Interviewer: The target is PRTRC system protein E from Bryobacterales, with the sequence: MDLKVYYQKLRETEGAISEPFVVIISLPTPDGGRAGLAAEAPKEVAARMIVNGRARLATEEEAEQFREATARAQRAAEEAALAERIQVTVVTEAEAKKGQGGPQAIRGK

The starting minibinder is: HSLKERFLEELRRALEELAERYLEEIKKQDSVDFRRFRELFKRIVSRYLEREADEFSPEELKEIREALQEMYEELVEEMIRRLAQ

Folding the sequences together gives this model.
């Protein structure tokens, strides 16, 4: 591809993306890249990947599905972190009452 | 190397480590969201700049911000490539 044509396409593609982030779907590539990876990426990265044939813009339906999946994952992660924090608090309070006979629960992993 | 170049080298190493940790975390997930990475990236940059920004001219700060934008884009693109492999 001519470099002038490449940079013209890049500017046009980036300019068509109004939001700072956009959902893209990976495309299969000759070097082994796999199709179907959904990612929300900065528009500059998205534009380069689209022009290079490594990704396409998600449809509105795909973007909504991605945002719903991301929201579910985020809530699950927050719930797990809250549960772990409650457990650490309970152990720390028990250790304070007993005079600290146990291991340091703060670093428990 | 200049003060600016050493600052950027040190910051790049920290941001590359962030990217490696972030990639390991998102490999466990079905969806890949780089908005959170941007927030973590900015937090590290802010910590480093708090210590040394006063030592840079406005022009040097502009160059630093441009270099950091390029680093950010490179790291995100690299993570996407590795996830697609």
């Amino acid at each position: 591809m001519d470099l002038k044509v490449y940079y013209q396409k890049l500017r046009e593609t980036e300019g068509a993306i109004s939001e700072p982030f956009v959902v893209i779907i990976s495309l299969p590539t000759p070097d082994g890249g796999r199709a179907g990876l959904a990612a929300e990426a900065p528009k500059e990265v998205a534009a380069r990947m689209i022009v290079n044939g490594r990704a396409r813009l998600a449809t509105e339906e795909e973007a909504e599905q991605f945002r719903e999946a991301t929201a579910r994952a985020q809530r699950a992660a927050e719930e797990a972190a809250l549960a772990e924090r409650i457990q650490v608090t309970v152990v720390t309070e028990a250790e304070a009452k007993k005079g600290q006979g146990g291991p340091q629960a703060i670093r428990g992993k | 190397h200049s003060l600016k170049e050493r600052f950027l080298e040190e910051l790049r190493r920290a941001l590359e480590e962030l990217a490696e940790r972030y990639l390991e975390e998102i490999k466990k997930q079905d969806s890949v969201d780089f908005r959170r990475f941007r927030e973590l990236f900015k937090r590290i940059v802010s910590r480093y700049l708090e210590r040394e920004a006063d030592e840079f001219s406005p022009e040097e700060l502009k160059e630093i911000r441009e270099a950091l934008q390029e680093m950010y884009e490179e790291l995100v693109e690299e993570m996407i490539r590795r996830l697609a492999q």

Designer: All structures and binding effects here are computed predictions, with no experimental measurements behind them.

Interviewer: What does the binder edit A84L do?

Designer: That candidate is predicted to bind more weakly, so the starting design remains our reference. A84, in helix 3, forms a backbone hydrogen bond with target R34. With leucine, the binder cannot be placed reliably. The extra bulk may be hard to accommodate.

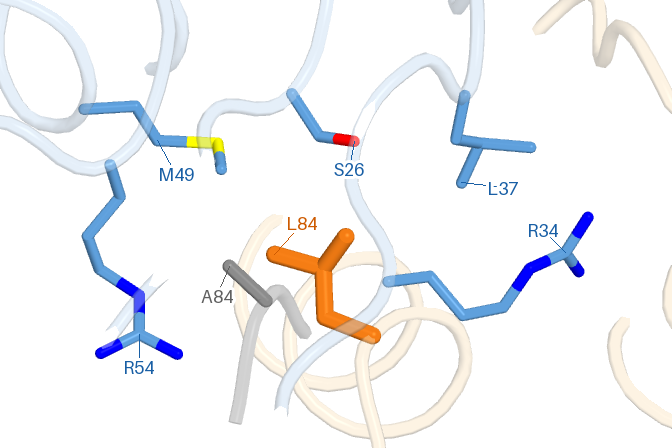
A84L, with the old side chain in gray, the new one in orange, and target S26, R34, L37, M49 and R54 in blue. Here and below, any dashes link polar atoms that lie close in one sampled model; only those that persist from model to model count as bonds in the text.

Interviewer: How about Y72R, in the same helix?

Designer: It is predicted to bind much more weakly. The tyrosine rests against target P42, while the arginine candidate has no dependable pose. Aromatic rings pair well with proline, and a flexible, charged chain is probably a poor substitute.

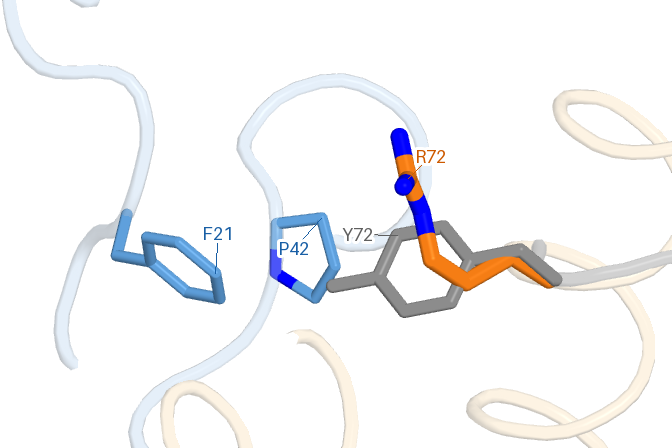
Y72R near target F21 and P42, with the variant laid onto the earlier pose.

Interviewer: And E74D, also in helix 3?

Designer: This one is predicted to bind more tightly and becomes the reference. The glutamate has no lasting target contact, but the aspartate forms a salt bridge with target R48. Since the charge is unchanged, the shorter chain presumably positions it better.

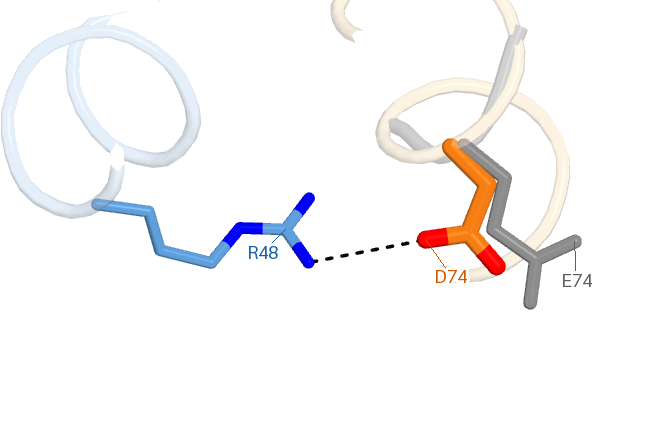
E74D and target R48, with the old binder laid onto the new pose.

Interviewer: What happens with R47W in helix 2?

Designer: The candidate is predicted to bind more weakly. The arginine lies against target V91 and forms a salt bridge with target E95. Tryptophan keeps neither contact, so it seems to give up a charge pair for nothing in return.

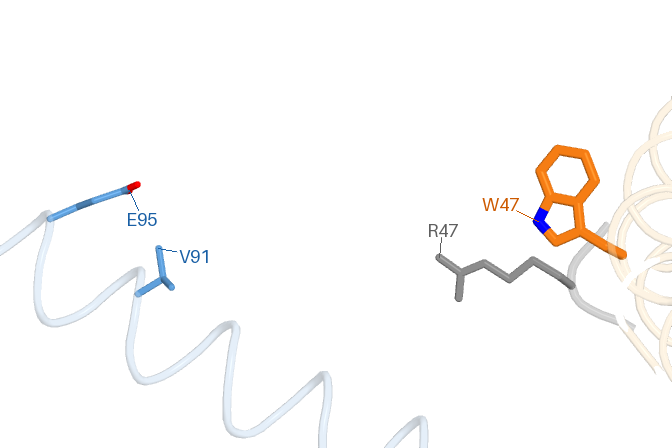
R47W with target V91 and E95.

Interviewer: What about R38Y, earlier in that helix?

Designer: It too is predicted to bind more weakly. The arginine sits against target F21, whereas tyrosine only grazes it, and the binder's pose shifts. Two aromatic rings need suitable geometry to stack, which this position may not offer.

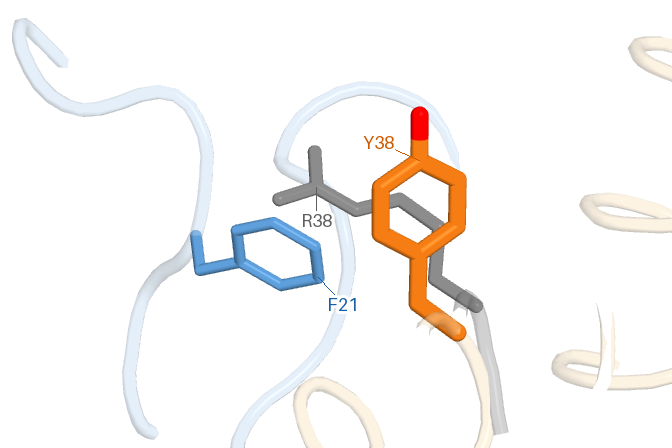
R38Y beside target F21.

Interviewer: Back in helix 3, how does E73D fare?

Designer: The prediction is that it binds more weakly. Despite sitting near the like charge of target E44, the glutamate packs against that residue and target V45, and forms a salt bridge with target R48. Aspartate retains only the V45 contact, suggesting that reach matters here.

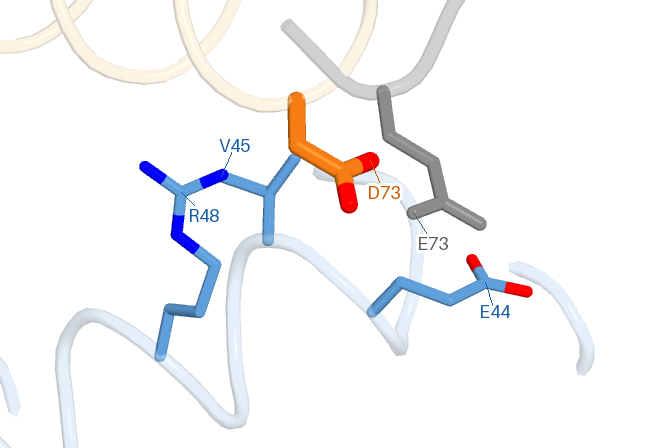
E73D with target E44, V45 and R48.

Interviewer: What does D33S do, in the loop before helix 2?

Designer: It is predicted to bind much more tightly, and it becomes the reference. The aspartate touches target T70 but puts a negative charge near target E40. Serine hydrogen-bonds to E40 instead, probably turning a repulsion into an attraction. The gain comes even though binder I80 loses contact with target A39.

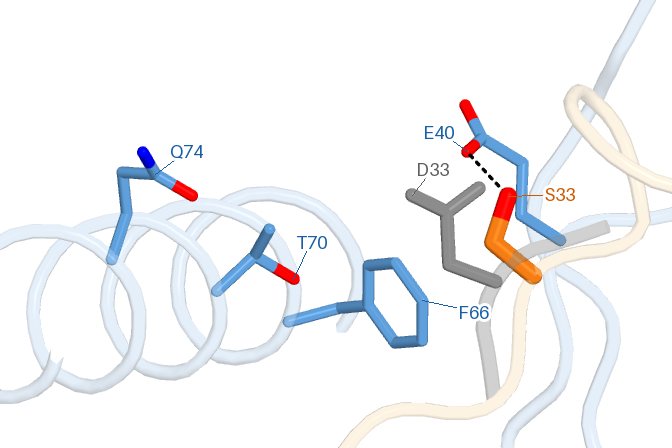
D33S among target E40, F66, T70 and Q74.

Interviewer: And A84R, near the binder's end?

Designer: That candidate is predicted to bind more weakly. Arginine keeps the backbone-to-backbone bond with target R34, touches target S26 and T29, and hydrogen-bonds to T29 and the backbone of target L27. However, another hydrogen bond to R34 disappears, and the new positive charge sits near target R54. Those costs may outweigh the added contacts. Together with leucine, this suggests a small residue suits the site.

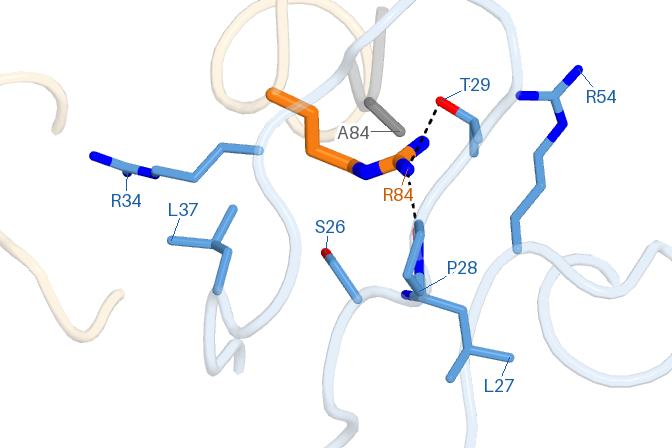
A84R with target S26, L27, T29, R34 and R54.

Interviewer: How does the pair F34V/L83M do?

Designer: It is predicted to bind far more weakly. In the loop, valine touches target F21, A41 and P42, but the backbone hydrogen bond to target E40 is gone. In helix 3, methionine meets target L37, while leucine's backbone bond to target R34 is lost. Elsewhere, binder E73 gains a backbone hydrogen bond to target R48, and binder I80 regains target A39. The lost bonds may matter more, but neither edit can be blamed alone.

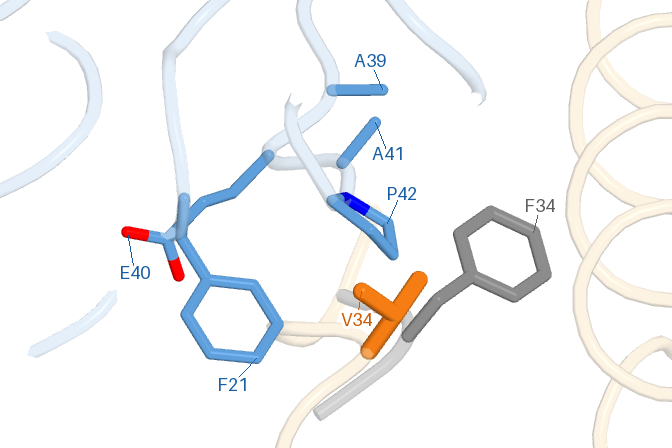
F34V with target F21, E40, A41 and P42.

Interviewer: What about F34L/E73N?

Designer: This pair is also predicted to bind much more weakly. Leucine preserves the backbone bond to target E40, so its contacts show no obvious cost. Asparagine keeps target V45 but loses target E44 and the salt bridge to target R48, as aspartate does. That likely contributes, though removing the phenylalanine ring could too.

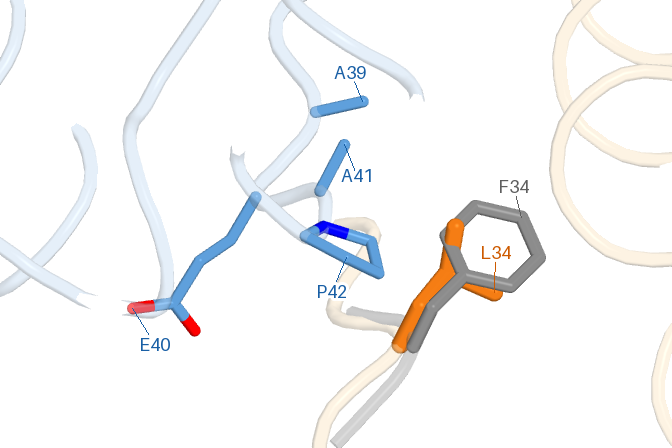
F34L with target A39, E40, A41 and P42.

Interviewer: And D30K/E73L?

Designer: The candidate is predicted to bind more tightly, so both edits enter the reference. In the loop, lysine just brushes target L37 and A38, where aspartate has no stable contact. Leucine lies against target E44, V45 and R48. It gives up the salt bridge, but plausibly relieves repulsion from E44 while covering the nonpolar parts of these side chains. The two edits' contributions are not separated.

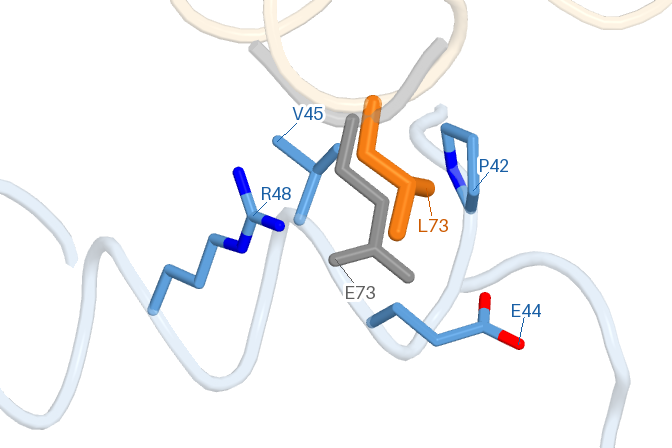
E73L with target P42, E44, V45 and R48.

Interviewer: From there, what does E16R/L73N do?

Designer: It is predicted to bind more weakly. Binder position 16, in helix 1, has no persistent target contact with either residue. Asparagine at 73 again holds only target V45, losing target E44 and R48. That seems the likelier cause, although the edit is not isolated and binder L83 gains a backbone hydrogen bond to target R34.

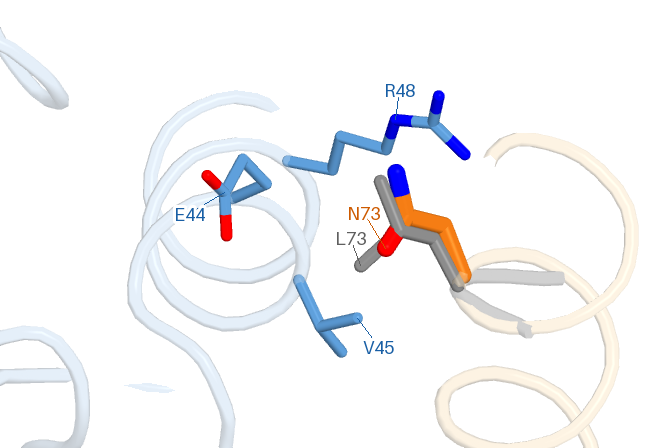
L73N with target E44, V45 and R48, the old binder laid onto the new pose.

Interviewer: How about S31A/R38D?

Designer: Predicted binding is about the same, and the reference stands. Alanine in the loop touches target F66 as serine does, and aspartate keeps arginine's contact with target F21. A positive charge at binder position 38 therefore looks dispensable.

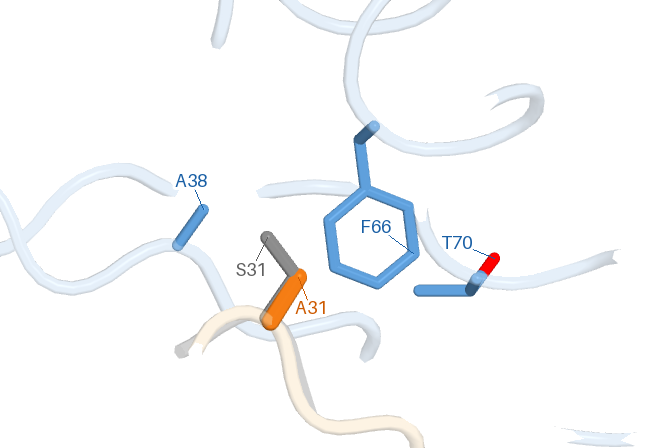
S31A with target A38, F66 and T70, the old binder laid onto the new pose.

Interviewer: What happens with S33D?

Designer: With aspartate restored, the candidate is predicted to bind more weakly. It recovers the contact with target T70, and binder E77 picks up target V45, but the hydrogen bond to target E40 gives way to two neighboring negative charges. This supports the idea of repulsion there.

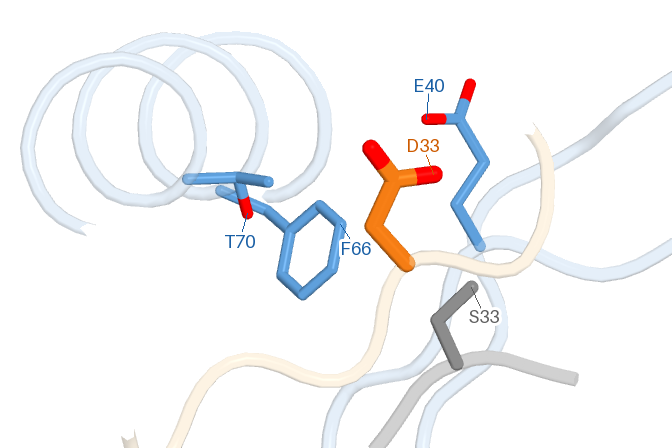
S33D with target E40, F66 and T70.

Interviewer: And S33A/R35K?

Designer: It is predicted to bind more weakly than the reference. Alanine touches target F66 but lacks the hydroxyl that bonds to target E40. In helix 2, lysine keeps the contact with target F21 and the salt bridge to E40, but loses arginine's packing against E40. Binder R21, L73 and L83 gain contacts with target I86, P42 and R34, respectively. A looser hold on E40 may explain the result, through either edit or both.

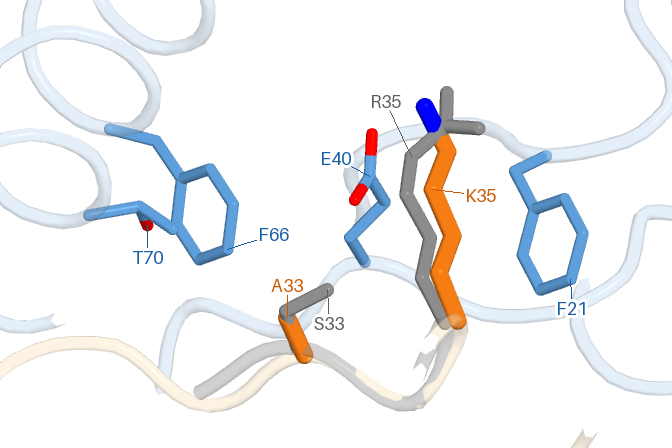
S33A/R35K with target F21, E40, F66 and T70, the old binder laid onto the new pose.

Interviewer: What does S31A do alone?

Designer: It is predicted to bind about as tightly, so serine stays. Both residues rest on target F66, and binder L73 adds a contact with target P42. The hydroxyl at binder position 31 appears to contribute little.

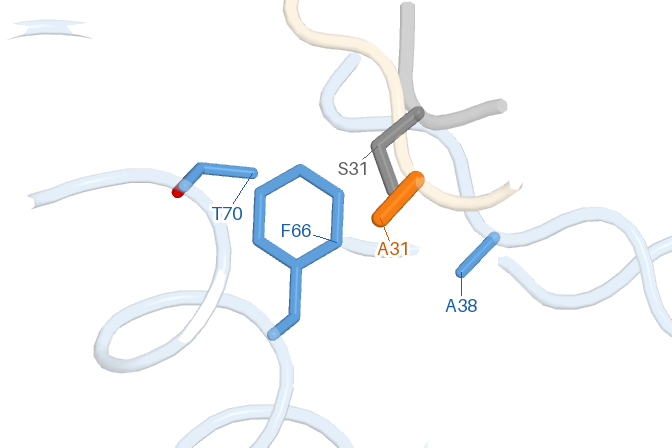
S31A near target A38, F66 and T70.

Interviewer: What about E17R in helix 1?

Designer: Predicted binding is essentially unchanged, and the edit is not kept. Neither side chain holds a contact with the target, which probably explains why reversing the charge matters so little.

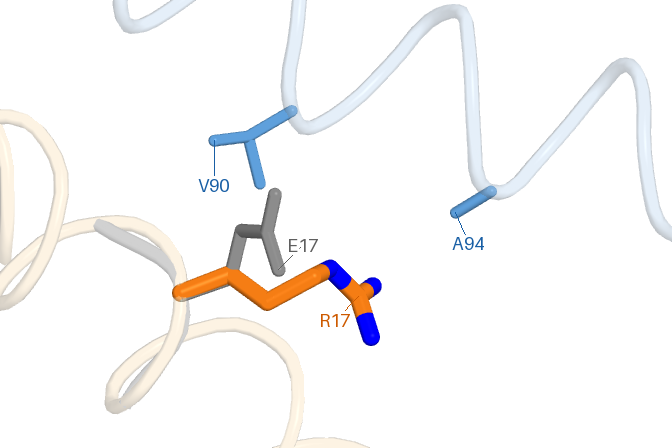
E17R with target V90 and A94, the old binder laid onto the new pose.

Interviewer: Which design comes out best overall?

Designer: The one carrying D30K/D33S/E73L/E74D. It is predicted to bind much more tightly than the start, with a confidently modelled interface. Its sequence is: HSLKERFLEELRRALEELAERYLEEIKKQKSVSFRRFRELFKRIVSRYLEREADEFSPEELKEIREALQEMYLDLVEEMIRRLAQ

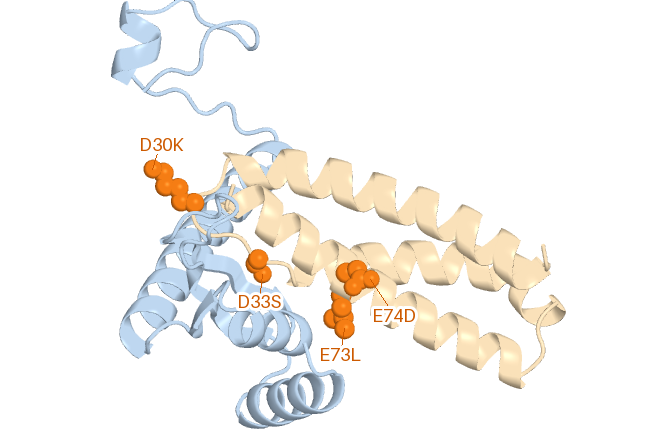
The final complex, with the target in pale blue, the binder in pale orange and the D30K/D33S/E73L/E74D side chains as orange spheres.

Interviewer: What does this target want from a binder?

Designer: The predictions favor two main areas of contact. In the first, the backbone of binder V32 and F34 hydrogen-bonds to the target strand at A38 and E40. Target E40 is best met by a small, neutral hydrogen-bond donor at binder position 33, alongside binder R35, which also rests on target F21. Keeping binder F34 looks prudent, though its replacements appear only in paired edits. Binder position 31 accepts serine or alanine.

In the second, binder helix 3 places the aromatic Y72 on target P42 and the nonpolar L73, V76 and I80 around target V45 and M49. The binder's acidic E70, D74 and E77 pair with target R48, and the small binder A84 bonds through its backbone to target R34.

On the binder, the predictions disfavor a negative charge at 33, short polar side chains at 73, bulky residues at 84, arginine at 72, tyrosine at 38 and tryptophan at 47. They favor matching charge and side-chain reach to each site over simply adding contacts.